# A nanobody against the UPF0235 protein Mthe_1512

The starting design is a nanobody (VHH) modelled against a strand and the neighbouring loops of Mthe_1512, a UPF0235 protein from Methanothrix. Every structure and every change in binding described here is computed, not measured.

Target sequence: MKSLIVNFLSQCCEYAVVKTLDDAIERHPDGVVLHIDVIPGSSELVVPAGFNAWRGSIEVRLTERADKGKANRQLLQEISRAFGLTQGDVEIMSGHRSQRKVVLMRGIDAESVLAALRRSIR

Starting nanobody: EVKLVESGGGLVQPGGSLRLSCAASGSTSIIIDMGWYRQTPGKQRDLVADIGRRGITLYGDSVKGRFTISRDNTKNTVYLQMNSLKPEDTAVYYCYGYLSGDNDYWGQGTQVTVSS

Here is the predicted structure of the unmutated complex.
Amino acid sequence: MKSLIVNFLSQCCEYAVVKTLDDAIERHPDGVVLHIDVIPGSSELVVPAGFNAWRGSIEVRLTERADKGKANRQLLQEISRAFGLTQGDVEIMSGHRSQRKVVLMRGIDAESVLAALRRSIR
Amino acid sequence: EVKLVESGGGLVQPGGSLRLSCAASGSTSIIIDMGWYRQTPGKQRDLVADIGRRGITLYGDSVKGRFTISRDNTKNTVYLQMNSLKPEDTAVYYCYGYLSGDNDYWGQGTQVTVSS
Repeated sequence: MKSLIVNFLSQCCEYAVVKTLDDAIERHPDGVVLHIDVIPGSSELVVPAGFNAWRGSIEVRLTERADKGKANRQLLQEISRAFGLTQGDVEIMSGHRSQRKVVLMRGIDAESVLAALRRSIR
Repeated sequence: EVKLVESGGGLVQPGGSLRLSCAASGSTSIIIDMGWYRQTPGKQRDLVADIGRRGITLYGDSVKGRFTISRDNTKNTVYLQMNSLKPEDTAVYYCYGYLSGDNDYWGQGTQVTVSS
């Protein structure tokens, strides 16, 4: 019975959608799209702060609060810094007023983004 | 002033489908994000779906794969196709529009009820 239970749990884990860092990015004609979960008003600025394996998104902790666009400006600044881009190359594509955001990074390839993420999120 | 008007809500059986529409009027600029949030009594509004001006979509976890958001920028209109509806989808659905800065707009809401 233990063997069947372990087999069943292993099979259930295989059916669970386990995301990887590749699922947090998408190719785009202009560059790379990044899927982000923002935690605003944190005591500590952490970019990237982690990976959400259930959603397939990069977690980001920002110190600015989510009012008057402050968190969005900080996000774009920190993303551009993290990937060696200018703020003009980083744009929120959807979710401006959501903690869930989709961000385009122009002029960078997916392999470079993945490499940087793997270094930062270990 | 921007006004958002929802339509298409109603009563539907589990497994059924509904299509919501929301038309924006009074804007001299393209609305950057358009989307849908939903609310049940006693809870905060939850993201259902959002779509940027260039068609990039974002979905809530519980609706991904079942709901499809789209927009027609020439009509300033956003649509939500809701398939495989479940009782848990019962809520007031609010159209949402983001123009810039602190300029966001909400519709009056439309009731969606999924019940047998």

Residues are numbered sequentially along each chain, without an antibody scheme. The nanobody's D33 in CDR1 and D50 in CDR2 hydrogen-bond to the backbone of the target loop containing G95 and H96. Its CDR3 gathers around target H96 and R97, while CDR2 covers target M93 and V102. Framework residue D61 forms salt bridges with target R55 and R100.

## Y98D

Replacing the CDR3 tyrosine at 98 with aspartate is predicted to be damaging. The tyrosine lies against target H96 and R97, whereas aspartate hardly reaches either. Binder D104 gains packing against R97, but this apparently cannot make up for the missing ring.

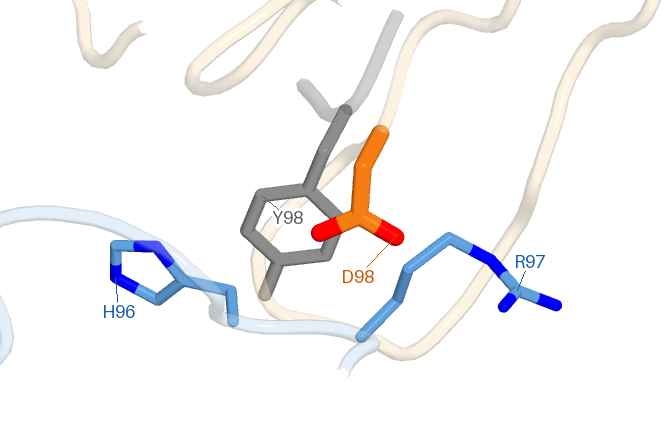
Y98D beside target H96 and R97, with the old side chain in gray, the new one in orange and target residues in blue. These views use one predicted model apiece and draw its polar contacts as dashes; the text follows the consensus of the predictions, so the two can differ.

## Y98E

Glutamate at the same position is expected to reduce affinity sharply. The model no longer places the nanobody reliably, so there are no new contacts to interpret. A nearby target arginine is evidently not enough to make this a good site for an acid.

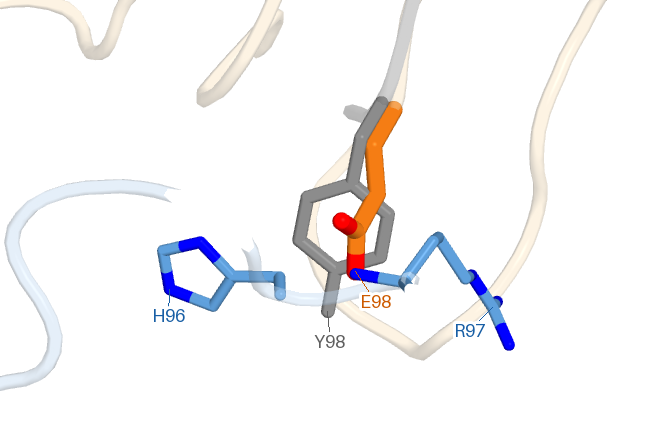
Y98E with target H96 and R97.

## Y98N

The mutation Y98N is predicted to be damaging. Asparagine only grazes target H96 and loses R97. Since a neutral side chain also falls short, the loss of the broad aromatic surface is a likelier common cause than charge alone.

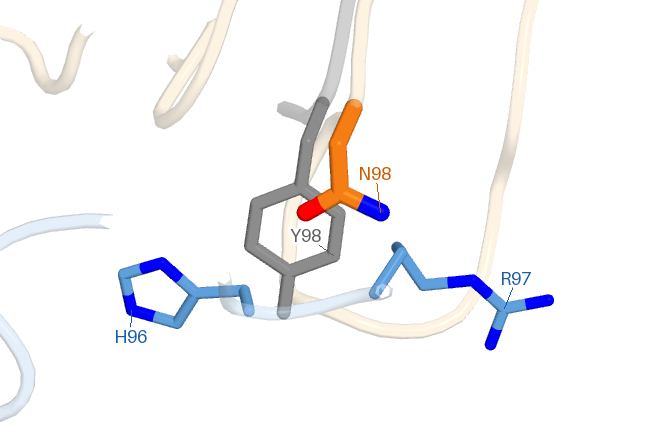
Y98N near target H96 and R97.

## G52L

In CDR2, G52L is predicted to be severely damaging. The glycine makes glancing contact with target M93 and S94, and with leucine no dependable binding mode emerges. There may be too little room for a bulky side chain beside this strand.

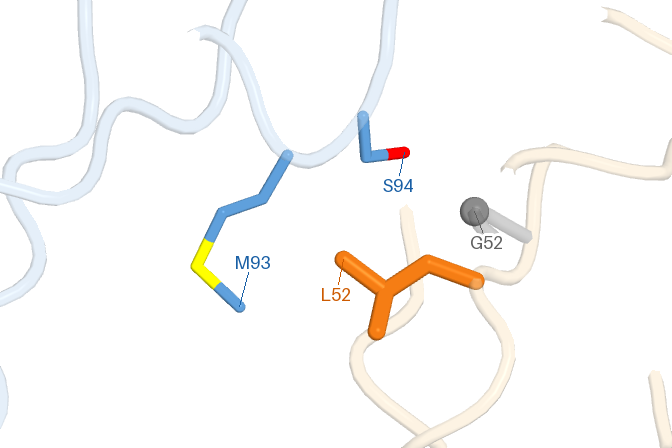
G52L beside target M93 and S94.

## R53H and Y98L

Together, R53H and Y98L are expected to reduce affinity greatly. Binder R53 has no stable partner in the starting design, while Y98 rests on target H96 and R97. The double mutant has no well-defined placement, and the loss cannot be assigned to either mutation alone.

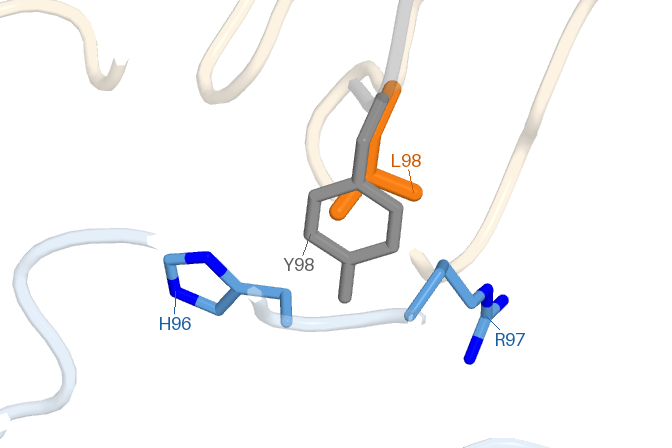
Y98L with target H96 and R97.

## D104E

Lengthening a CDR3 acid through D104E is predicted to be advantageous. Aspartate already forms a salt bridge with target R97; glutamate keeps it and also packs against the arginine. The extra methylene probably allows a closer fit with the same charge. This design replaces the start as the running best, and E104 is carried forward.

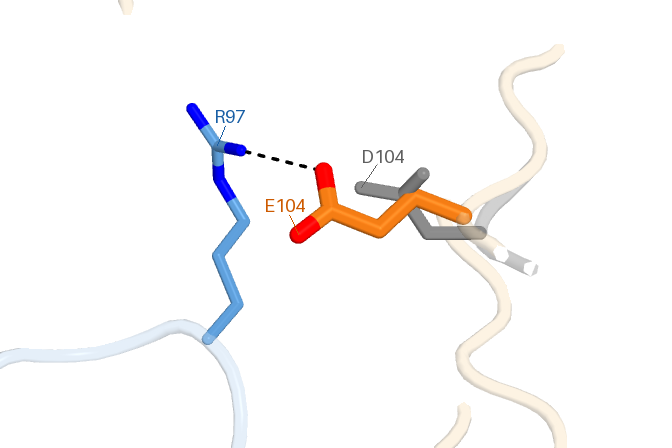
D104E next to target R97.

## D33N and D102E

The pair D33N and D102E is predicted to be highly damaging. In the running best, binder D33 hydrogen-bonds to target G95 and H96, while binder D102 lies against target K68 and forms a salt bridge with R73. The mutated complex is too uncertain to show which change is responsible.

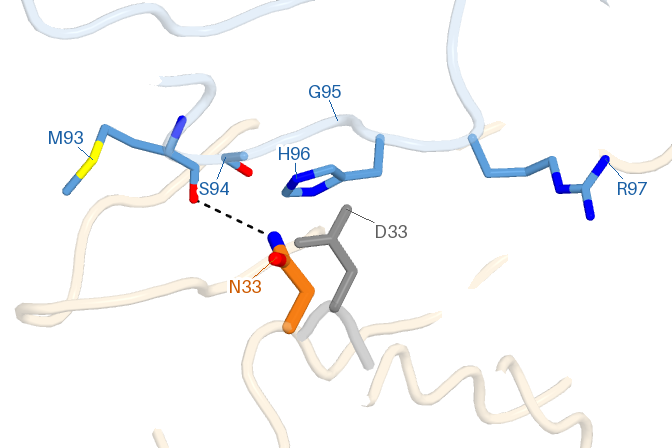
D33N beside the target segment from M93 to R97.

## D33S

Serine in place of binder D33 is expected to reduce affinity. Aspartate bonds to the backbone of target G95 and H96 and to the histidine side chain, but serine merely brushes H96. New contacts, from binder D50 to target S94 and from binder R53 to target E91, seem insufficient to replace that anchor.

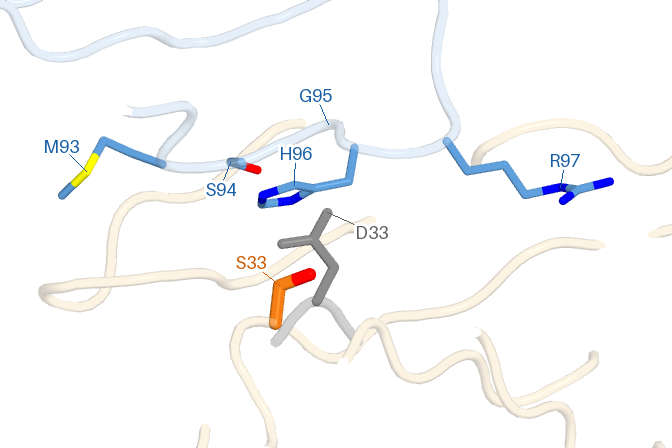
D33S with target residues M93 to R97.

## I56Y

The CDR2 mutation I56Y is expected to enhance affinity. Isoleucine contacts target M93 and V102. Tyrosine retains both, extends to target V33, and adds a hydrogen bond to H28 and a backbone hydrogen bond to S94. A large ring with a polar tip appears well suited to this hydrophobic patch bordered by histidine. Y56 joins E104 in the running best.

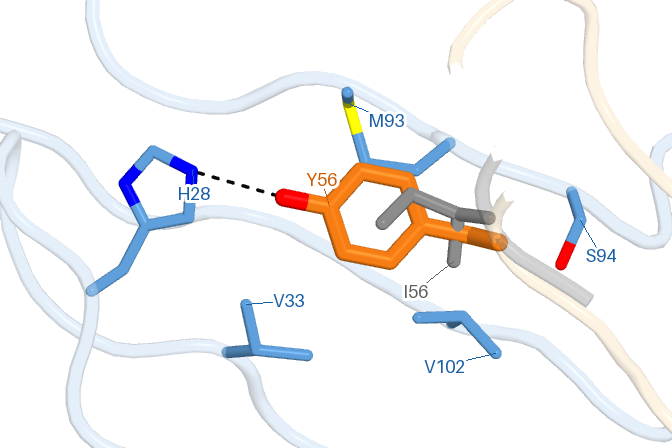
I56Y among target H28, V33, M93, S94 and V102.

## D33N

On its own, D33N is predicted to be severely damaging. Asparagine still touches and hydrogen-bonds to target H96, but the bonds to the G95 and H96 backbone disappear, while binder D50 gains one to target S94. A carboxylate offers two acceptor oxygens, which probably suits this loop better than an amide or a hydroxyl does. The contacts do not explain why the penalty exceeds that for serine.

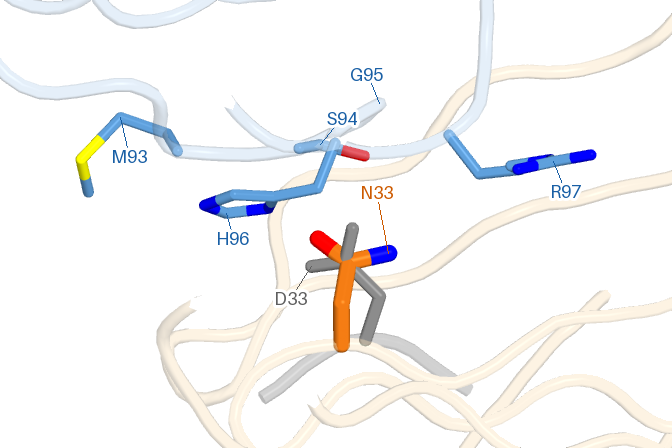
D33N against target residues M93 to R97.

## Y56R

Exchanging the newly acquired tyrosine for arginine is expected to reduce affinity substantially. The ring covers target V33, M93 and V102, whereas the arginine design finds no convincing position on the target. A charged group is plausibly a poor match for a patch that accommodates isoleucine and tyrosine.

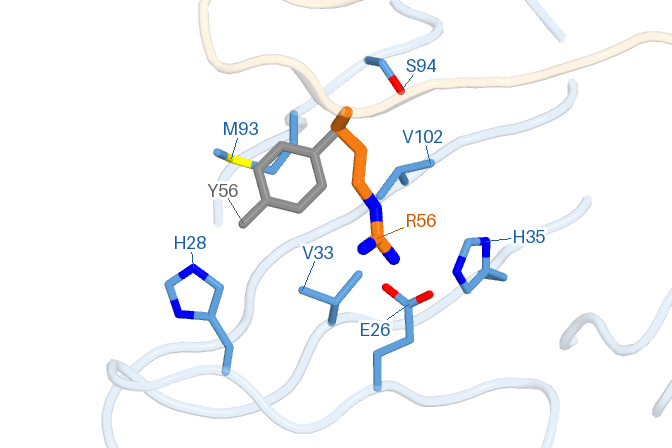
Y56R laid onto the earlier design's pose, with target residues including H28, V33, M93 and V102.

## Y98V

Valine at binder position 98 is predicted to be damaging. In the running best the tyrosine rests on target H96; valine contacts R97 instead. Hydrophobic character alone thus seems inadequate, and the ring's reach toward the histidine may be what matters.

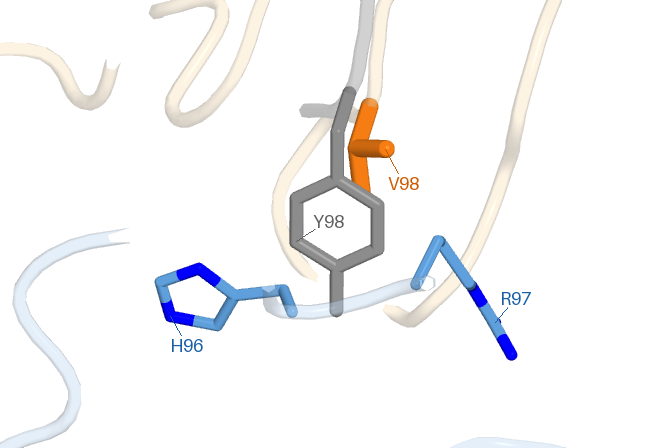
Y98V beside target H96 and R97.

## I51V

Shortening a CDR2 side chain through I51V is predicted to be tolerated, with essentially no change in binding. Both residues only skim target S94, consistent with a minor role at the interface. The running best keeps isoleucine.

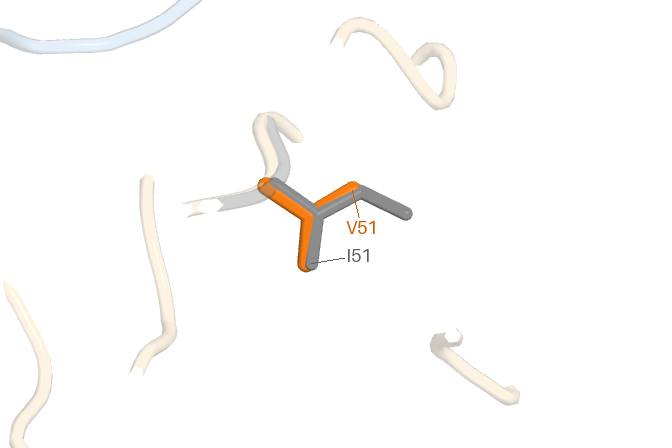
I51V, with no target residue close enough to be drawn.

## D50H

The mutation D50H is expected to reduce affinity drastically. The aspartate hydrogen-bonds to the backbone of target G95, and with histidine the nanobody's placement becomes uncertain. Loss of the carboxylate, the bulk of the ring, or both could be responsible.

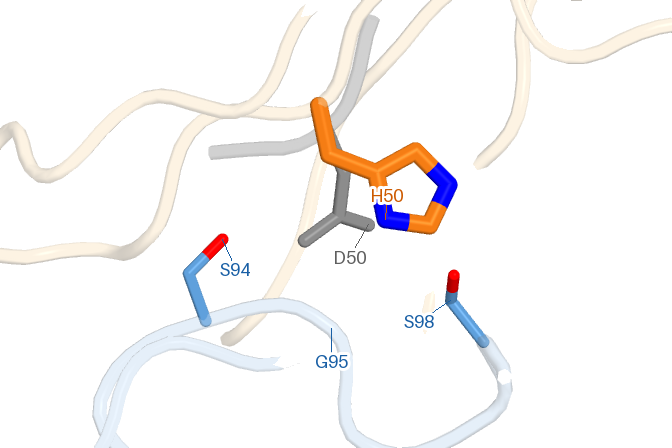
D50H near target S94, G95 and S98.

## Y96R

In CDR3, Y96R is predicted to be strongly damaging. Tyrosine lies against target R97, which the new arginine scarcely touches. Binder E104 and W106 also lose their packing against R97, although L58 gains contact with target K101. Repulsion between the two arginines probably unsettles this cluster.

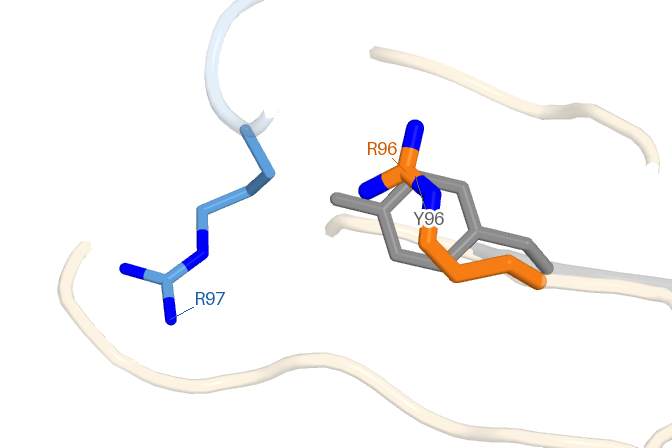
Y96R next to target R97.

## G52L in the Y56 and E104 background

Applied to the current running best, G52L is again expected to reduce affinity greatly. Glycine sits lightly against target M93 and S94, and leucine once more leaves the complex without a reliable arrangement. The repeat supports the inference that space here is tight.

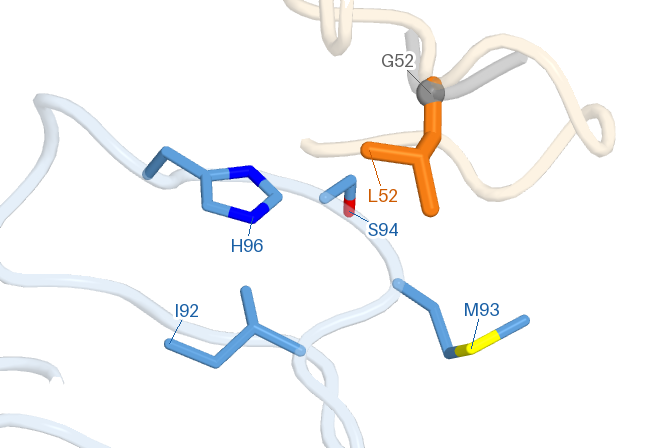
G52L laid onto the earlier design's pose, with target I92, M93, S94 and H96.

## R53K and R54E

The adjacent CDR2 mutations R53K and R54E are together predicted to be advantageous. Beforehand, binder R53 has no lasting contact, while R54 touches target M93 and forms a salt bridge with E91 but sits near the positive target R106. Afterward, K53 takes over the salt bridge, packs against E91 and M93, and hydrogen-bonds backbone to backbone with M93. E54 keeps contact with M93 and both touches and hydrogen-bonds to target H28.

Elsewhere, binder D61 gains packing against target W54, and E104 loses its packing against target R97 while keeping the salt bridge. The benefit may come from pairing with E91 without the repulsion from R106, though neither mutation can be credited separately. Both are kept.

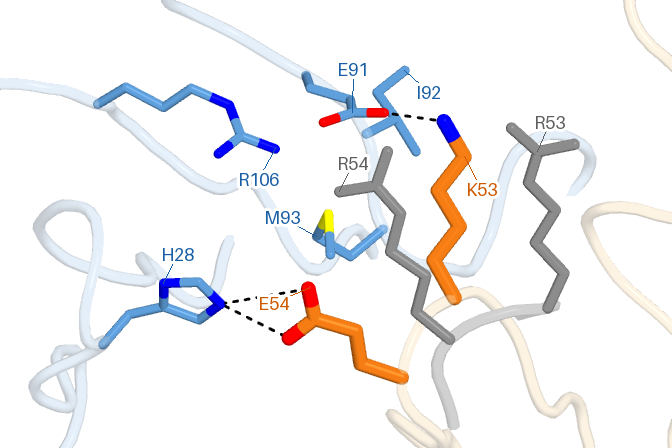
R53K and R54E with target H28, E91, I92, M93 and R106.

## The final design

The best design overall carries R53K, R54E, I56Y and D104E. Its interface is confidently modelled, and the mutations together are expected to enhance affinity greatly over the start.

Final nanobody: EVKLVESGGGLVQPGGSLRLSCAASGSTSIIIDMGWYRQTPGKQRDLVADIGKEGYTLYGDSVKGRFTISRDNTKNTVYLQMNSLKPEDTAVYYCYGYLSGDNEYWGQGTQVTVSS

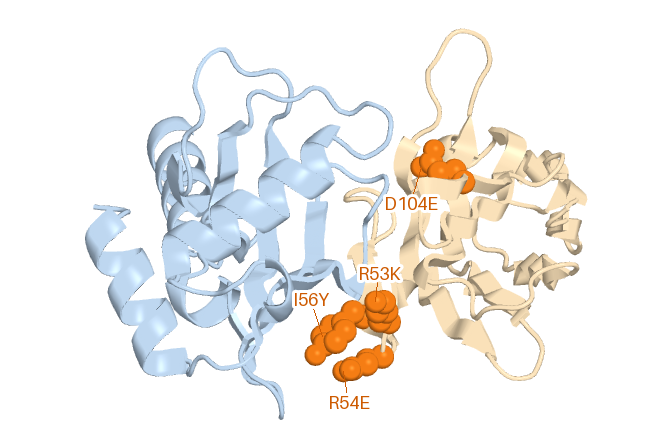
The final complex, with the target in pale blue, the binder in pale orange and side chains that differ from the start as orange spheres.

## What this target wants from a binder

The predictions favor aspartates at binder positions 33 and 50 to hold the backbone of the target's G95–H96 loop. They favor tyrosines at 98 and 96 against target H96 and R97 respectively, with glutamate at 104 pairing with that arginine.

Over target V33, M93 and V102, tyrosine is the best residue tried at binder position 56. Its packing persists in the final design, where the hydrogen bond to target H28 comes from E54 instead. That glutamate is favored in combination with K53, which pairs with target E91.

The changes to avoid are nonaromatic replacements at binder position 98, loss of either anchoring aspartate, bulk at G52, and arginine at 56 or 96.